Interviewer: A phenylalanine in a loop near the start of the target, a WGR domain-containing protein from Corallococcus, meets two light-chain loops of our antibody Fv.

The target: MSHFLANEALRSVVLYHPKPTEGWRYAVYTRKGGILDGRLLDSTPSTSFDEAQARMEQKLVELFGRPSTLRWEETSPGWWTGEALDGEA

The starting design: VH: QVQLVQSGAEMKKPGSSVKVSCKASGGTFDIIVFDWVRQAPGQGLEWMGGINPEYDYTKYAEKFQGRLTITADRATNTAYMELSSLRFEDTAIYYCARLEYDPSYGKQKEYWGQGTLVTVSS VL: DIVMTQSPLSLPVTPGEPASISCRSNQSLIGSPDINNINWYLQRPGQSPQVLIYFVDFRSPGVPDRFSGSGSGTDFTLKISRVEAEDVGVYYCMQRLDNVATFGPGTKVDIK

Predicted complex (target, then binder):
Amino acid sequence: MSHFLANEALRSVVLYHPKPTEGWRYAVYTRKGGILDGRLLDSTPSTSFDEAQARMEQKLVELFGRPSTLRWEETSPGWWTGEALDGEA
Amino acid sequence: QVQLVQSGAEMKKPGSSVKVSCKASGGTFDIIVFDWVRQAPGQGLEWMGGINPEYDYTKYAEKFQGRLTITADRATNTAYMELSSLRFEDTAIYYCARLEYDPSYGKQKEYWGQGTLVTVSS
Amino acid sequence: DIVMTQSPLSLPVTPGEPASISCRSNQSLIGSPDINNINWYLQRPGQSPQVLIYFVDFRSPGVPDRFSGSGSGTDFTLKISRVEAEDVGVYYCMQRLDNVATFGPGTKVDIK
């Protein structure tokens, strides 16, 4: 809807299950230290990481107004970190 | 466990400046934000601004833009606020708060200092 | 500009009974309902504020389970299932996004 972070640069995003009974949550970190978190609405406890990742990347386009390229790594069980790759303009 | 210790109470004249320090003791986290919040006598909490010291990233409430400066020293784990052109209505308790994020685990912790009374009087 | 309101502003309570405090934002941040960065704080008399609830419904470590949060969009609620004497003080909601915070006016909870 709006590009709230259009003037910011993505550093990383964390994508995770906070509880076994909930869907996915996310935290977006900008390179200048901004923090934005929320929930992937319509996700459920059974939503796979691949689906959650796709929805999260779409949310990042909504927030930044442009696509991002990320390298994702599971940093602990149920917790993934996507690091922004340099060279995105 | 992190503890925040603020500098002592200040008595100031209108038109002068005050600088309050906030020293954190305890561990290191990947992302840290220091906030400054004040509370005038009998009133609620008012956010003034904050800083992410790693990136020297500072935000101020519009009301304080132009007379508030927030800084931090990562080496000493200390945040500072300086408020200039003091007025009688700046009499308040000034709190620092430290927000700590662990992005690998999505954890957040928040600690508050003891407060610093700043009294502005003739 | 985000404006937070709270209801009631003063809440006399009887120990052992439930209490409920409402918080309302004049708008959702950026118009997205999935962004719910509401925290709840308690300031006991003579003390610094302490966080009770993060992100609408996450209890901070050490906070008793009689405290719970709920809500979405622009409307949020803090509940105390059984009020105890140590629960007196002023309760604030706060909305935070991108390191910008806005506190509500506070709800003073006191024993009848």

How should I read what follows?

Designer: Structures and outcomes all come from computed models and their scores, not from experiments. Numbering is sequential along each chain. HC and LC mark the binder's heavy and light chains; unmarked residues are the target's.

Interviewer: The first mutant is HC Y57R/G106N with LC I35L. The original residues lie against K32, graze W79 and rest on L36, respectively.

Designer: It is inferior to the start by the score. No reliable pose emerges, so explanations are tentative, but arginine beside K32 could be repelled.

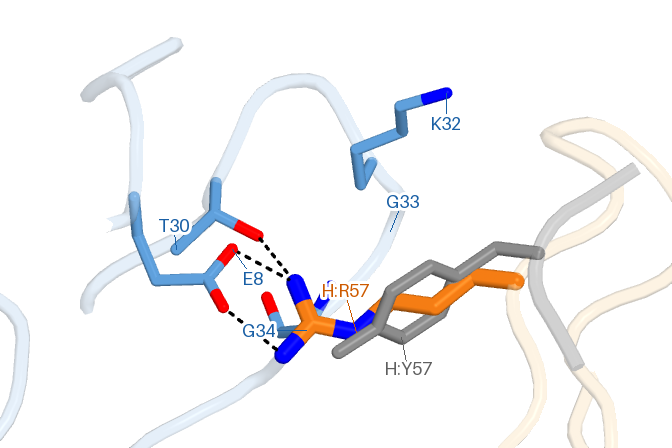
HC Y57R near K32 and G33, with the old side chain gray, the new one orange and target residues blue. Only one of the repeated predictions is pictured each time, with dashes for its possible hydrogen bonds; the discussion ignores those that don't recur across predictions.

Interviewer: What about HC Y57K with LC D98T? The tyrosine touches K32, and the aspartate sits near the similarly charged E8.

Designer: The pair is predicted to be deleterious, again with an uncertain pose. Threonine removes a negative charge, but lysine may repel K32.

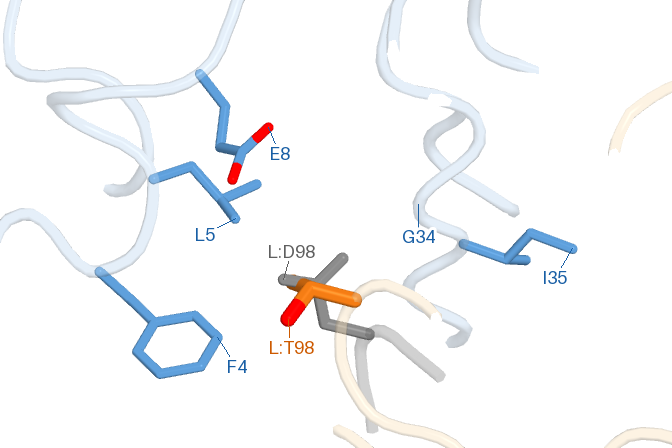
LC D98T beside F4, L5 and E8.

Interviewer: Next is HC Y55Q with LC D34N. The tyrosine leans on R31. The aspartate hydrogen-bonds to Y26, pairs backbones with R39, touches L41 and forms a salt bridge with K59.

Designer: By the score, this is far inferior. The pose is unreliable, though losing either the ring or the charge could matter.

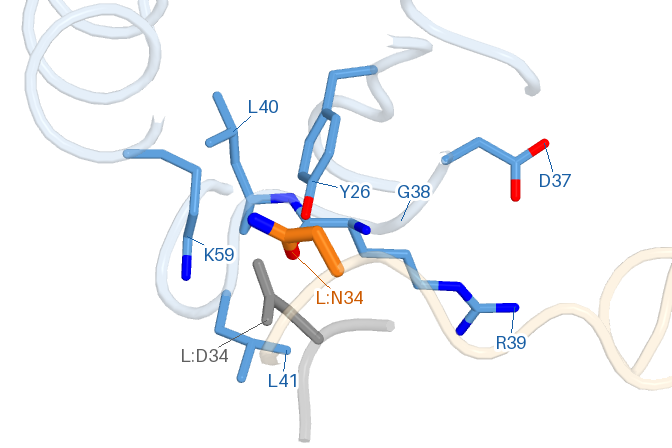
LC D34N, overlaid on the earlier pose, near Y26, R39 and K59.

Interviewer: And HC Y55W with LC I35R, replacing the residues against R31 and L36?

Designer: The prediction is strongly deleterious, with no trustworthy pose. Arginine may suit a hydrophobic neighbor poorly, or tryptophan may be too bulky.

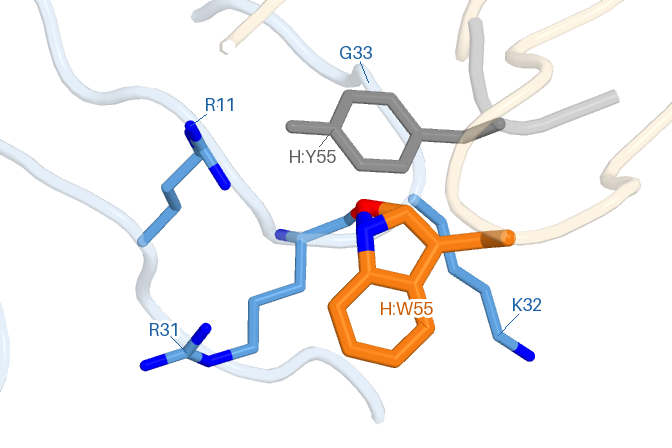
HC Y55W near R31 and K32.

Interviewer: Take LC G31D/N37F/D98L. The glycine has no steady contact, the asparagine brushes L36 and D37, and the aspartate neighbors E8.

Designer: This is far superior by the score and becomes the best design so far. LC L98 nestles against F4, L5 and G34 and pairs backbones with I35. LC F37 rests on D37, LC D31 skims M1, and LC D57 gains a salt bridge with K19. Exchanging a repelled charge for hydrophobic packing plausibly helps, though the changes share the credit.

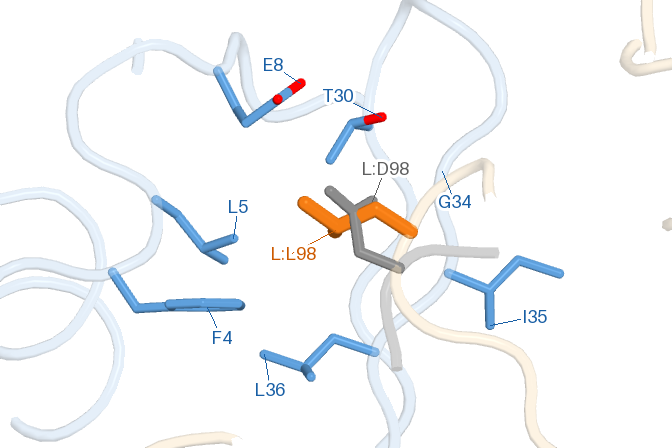
LC D98L among F4, L5, E8 and I35.

Interviewer: On that background, HC D30E/N52L? The aspartate grazes R11, while the asparagine touches K32 and hydrogen-bonds to its backbone.

Designer: That mutant scores as inferior. Glutamate forms a salt bridge with R11 and leucine meets G33, but the hydrogen bond disappears and HC Y101 leaves Y29. Those losses may outweigh the gains.

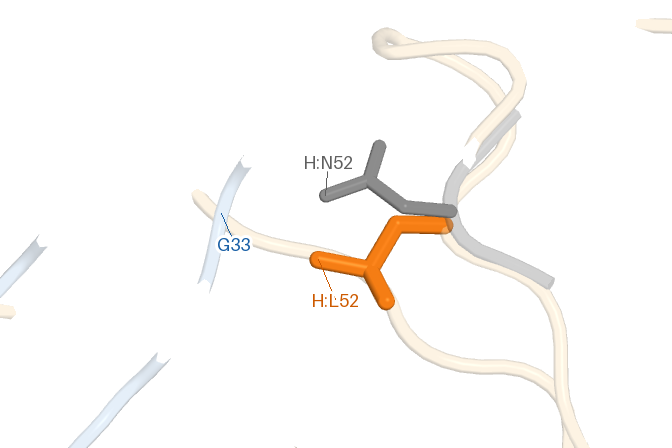
HC N52L near G33, with the old binder overlaid on the new pose.

Interviewer: Then LC F37N/L98G, where phenylalanine covers D37 and leucine contacts F4, L5, G34 and I35?

Designer: It is predicted to be deleterious. Asparagine still meets D37 and glycine keeps the backbone bond to I35, but the packing around F4 goes, suggesting that the leucine side chain matters.

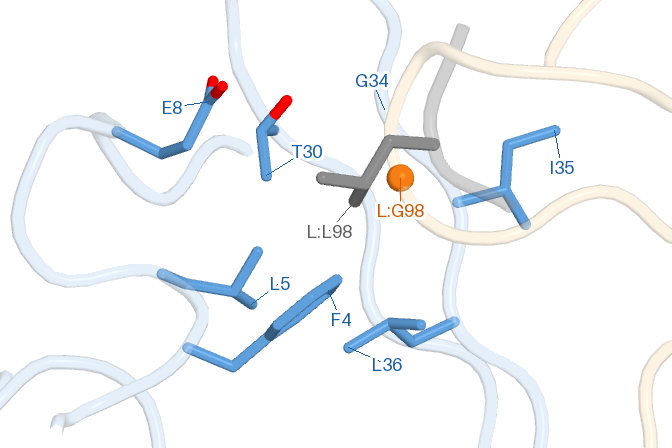
LC L98G beside F4, L5 and I35.

Interviewer: Consider HC I31Q/P103L with LC D57M. Isoleucine touches R11, proline lies on Y29 with a backbone bond to T81, and aspartate pairs with K19 and R25, close to E22.

Designer: The score puts it far below the best design so far. Glutamine only grazes R11. Leucine meets R11 and Y29 but loses the T81 bond. Methionine touches P18 and K19, probably a poor substitute for salt bridges.

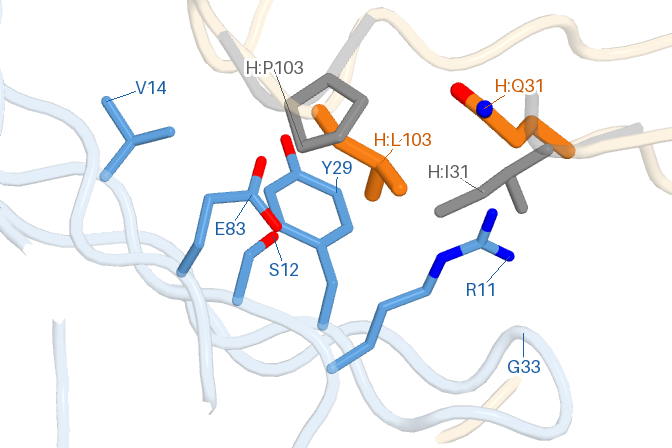
HC P103L/I31Q near R11 and Y29.

Interviewer: How about HC D30S/S104R with LC L98G? The aspartate brushes R11, the serine's backbone bonds to T75 and T81, and the leucine sits against F4, L5 and G34.

Designer: The result is inferior by the score. HC S30 still brushes R11, arginine loses the threonine bonds, and glycine keeps only its I35 bond. Either loss could be responsible.

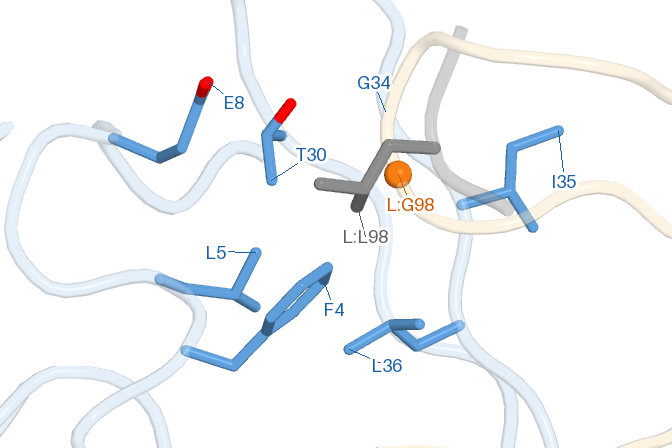
LC L98G near F4, L5 and G34.

Interviewer: Now HC Y55V/Y101N/P103T. The first tyrosine contacts R31 and K32, the second Y29 and I35, and the proline Y29 and T81.

Designer: Together they are predicted to be deleterious. Threonine preserves the proline's contacts, but valine loses R31 and asparagine loses I35. Smaller side chains seem to cover too little.

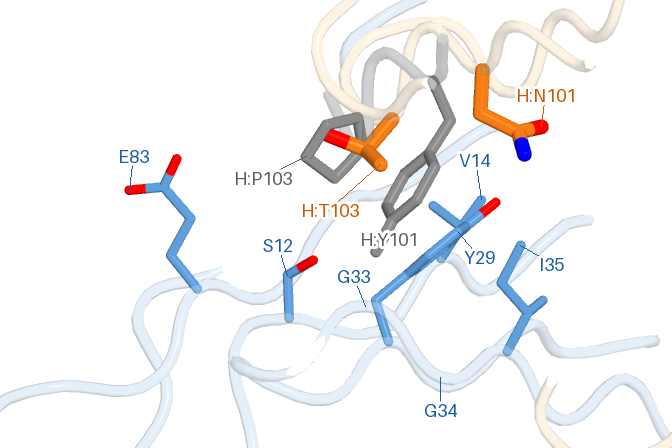
HC P103T/Y101N near Y29 and I35.

Interviewer: And HC P103T with LC D57R? The proline contacts Y29 and T81; the aspartate pairs with K19 and R25.

Designer: This is inferior by the score. Threonine again keeps the contacts. Arginine pairs with E22 instead of the basic residues, and LC F37 leaves D37. The patch appears to prefer an acidic partner.

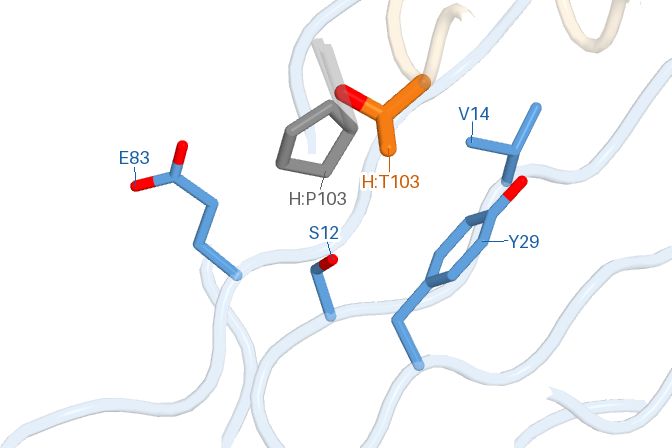
HC P103T near V14 and Y29.

Interviewer: What of HC Y105T with LC F55W/F58E? The old rings touch T75 and S76, then D37, then Y16 and P18.

Designer: The predicted effect is deleterious. Tryptophan adds packing on Y16 and W79 and hydrogen bonds to R25 and D37, but threonine and glutamate make only glancing contact. Removing the ring from Y16 and P18 may be costly.

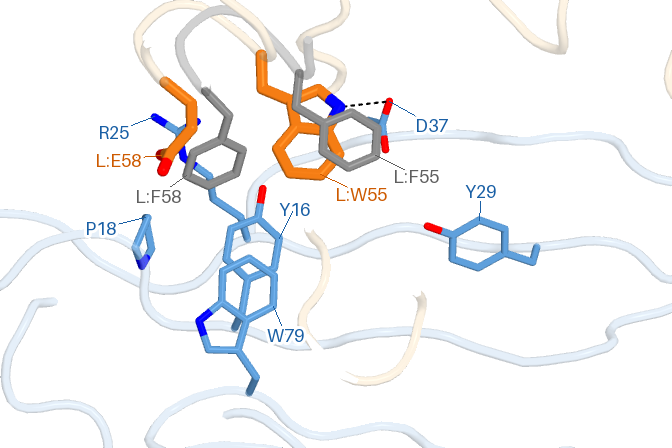
LC F55W/F58E near Y16, P18 and D37.

Interviewer: Next, LC L97Y/L98R. Both leucines touch F4, and the second also contacts L5, G34 and I35.

Designer: By the score, it is far inferior. Both replacements reach F4, but arginine loses everything else, including the backbone bond. A long, charged side chain probably fits poorly here.

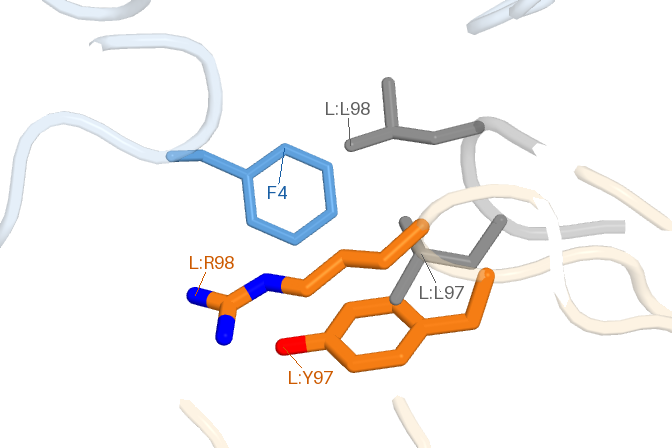
LC L98R/L97Y near F4, with the old binder overlaid on the new pose.

Interviewer: Take HC Y105R with LC N99Y. The tyrosine rests on T75 and S76; the asparagine bonds to the K32 backbone.

Designer: These are predicted to be beneficial, giving a new best design so far. Arginine merely skims S76 and W79. LC Y99 lies across E8, K32, G33 and G34 and hydrogen-bonds to E8 and T30. Glycines leave room for a ring, making this the likelier contributor, though it is not isolated.

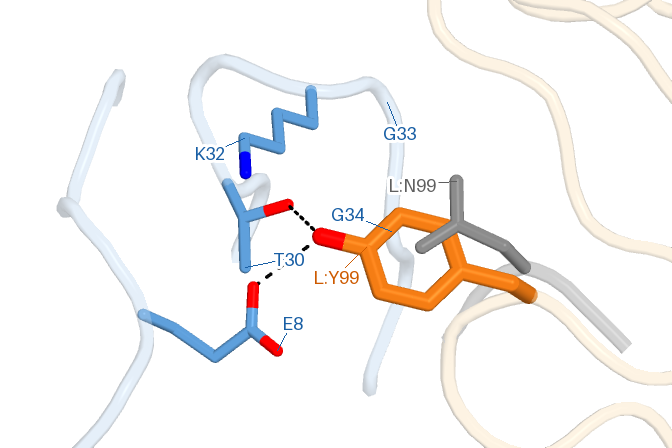
LC N99Y among E8, T30, K32 and G34.

Interviewer: Then HC Q108M with LC S32M, replacing hydrogen bonds to Y29 and Y26?

Designer: The score marks it inferior. The HC methionine grazes Y29 and the LC one finds no steady partner. LC D34 takes over the Y26 bond but loses packing on R39, and LC F58 leaves P18. These tyrosines seem to favor polar partners.

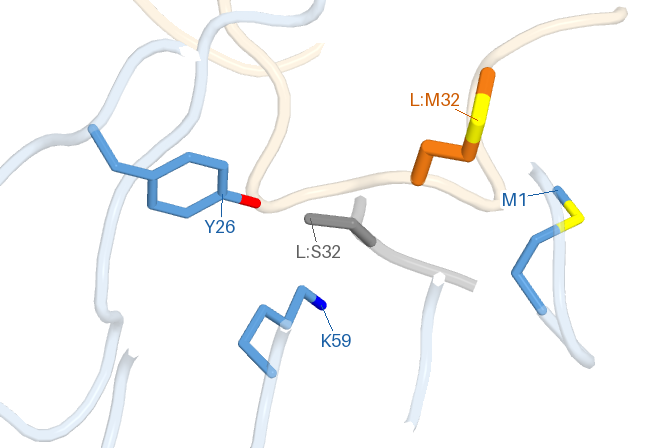
LC S32M near Y26 and K59.

Interviewer: And HC Y101M with LC L98Y? The tyrosine bonds to S12 and covers Y29; the leucine contacts F4, L5 and I35.

Designer: They are predicted to be strongly deleterious. Methionine touches Y29, G33 and I35 but loses the S12 bond. LC Y98 keeps F4 and L5 and bonds to E8 and T30, but loses the I35 backbone pairing. It may compete with LC Y99 for the same partners.

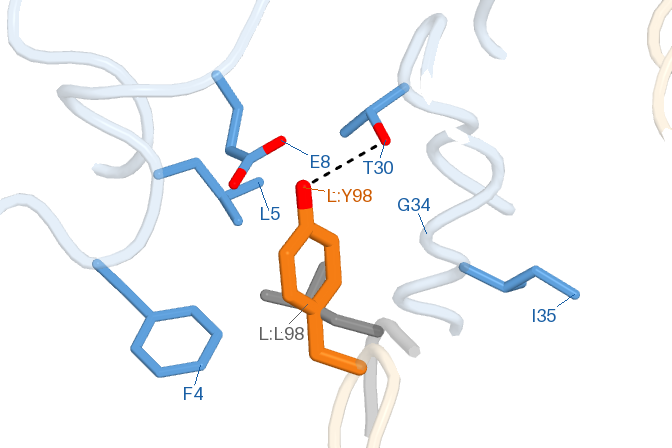
LC L98Y near F4, E8 and T30.

Interviewer: What about HC D30N with LC P33I? The aspartate now forms a salt bridge with R11, and the proline has no steady contact.

Designer: This mutant is superior by the score and is kept. Asparagine only brushes R11, and isoleucine just reaches L41, so the contacts do not explain the gain.

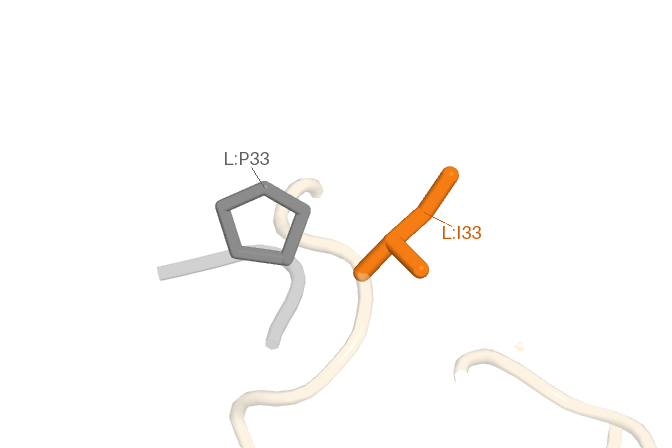
LC P33I, with no target residue close enough to draw.

Interviewer: Which design is best overall?

Designer: That one, combining HC D30N/Y105R with LC G31D/P33I/N37F/D98L/N99Y. It is far superior to the start by the score, with a confidently predicted interface.

Its sequence: VH: QVQLVQSGAEMKKPGSSVKVSCKASGGTFNIIVFDWVRQAPGQGLEWMGGINPEYDYTKYAEKFQGRLTITADRATNTAYMELSSLRFEDTAIYYCARLEYDPSRGKQKEYWGQGTLVTVSS VL: DIVMTQSPLSLPVTPGEPASISCRSNQSLIDSIDINFINWYLQRPGQSPQVLIYFVDFRSPGVPDRFSGSGSGTDFTLKISRVEAEDVGVYYCMQRLLYVATFGPGTKVDIK

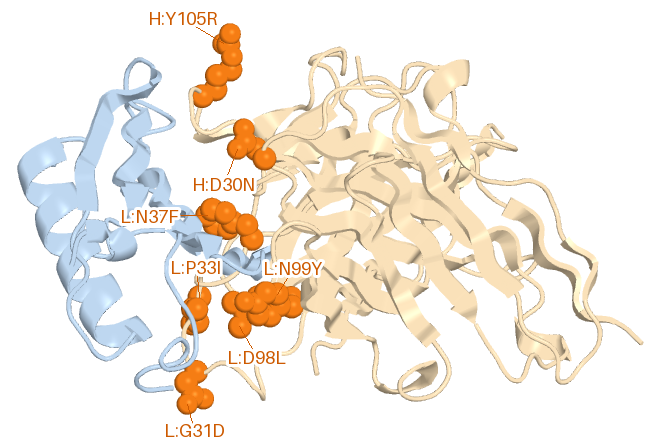
The final complex, with the target pale blue, the binder pale orange and changed side chains as orange spheres.

Interviewer: So what does this target want?

Designer: The predictions favor hydrophobic packing around F4 and L5, with leucines at LC 97 and 98, and tyrosine at LC 99 reaching E8 and T30. Backbone bonds from LC D34, N36 and L98 hold the strand from I35 to R39, and LC F37 lies against it. Aspartates at LC 34 and 57 suit R39, K19 and R25.

They also favor rings at HC 55 and 57 against R31 and K32, at HC 101 against Y29, and at LC 58 against Y16 and P18, plus hydrogen-bonding glutamine at HC 108.

They disfavor positive charges facing K32, K19 or R25, charged side chains at LC 98, and giving up backbone bonds for extra packing. Since every mutant combines changes, these preferences remain inferences.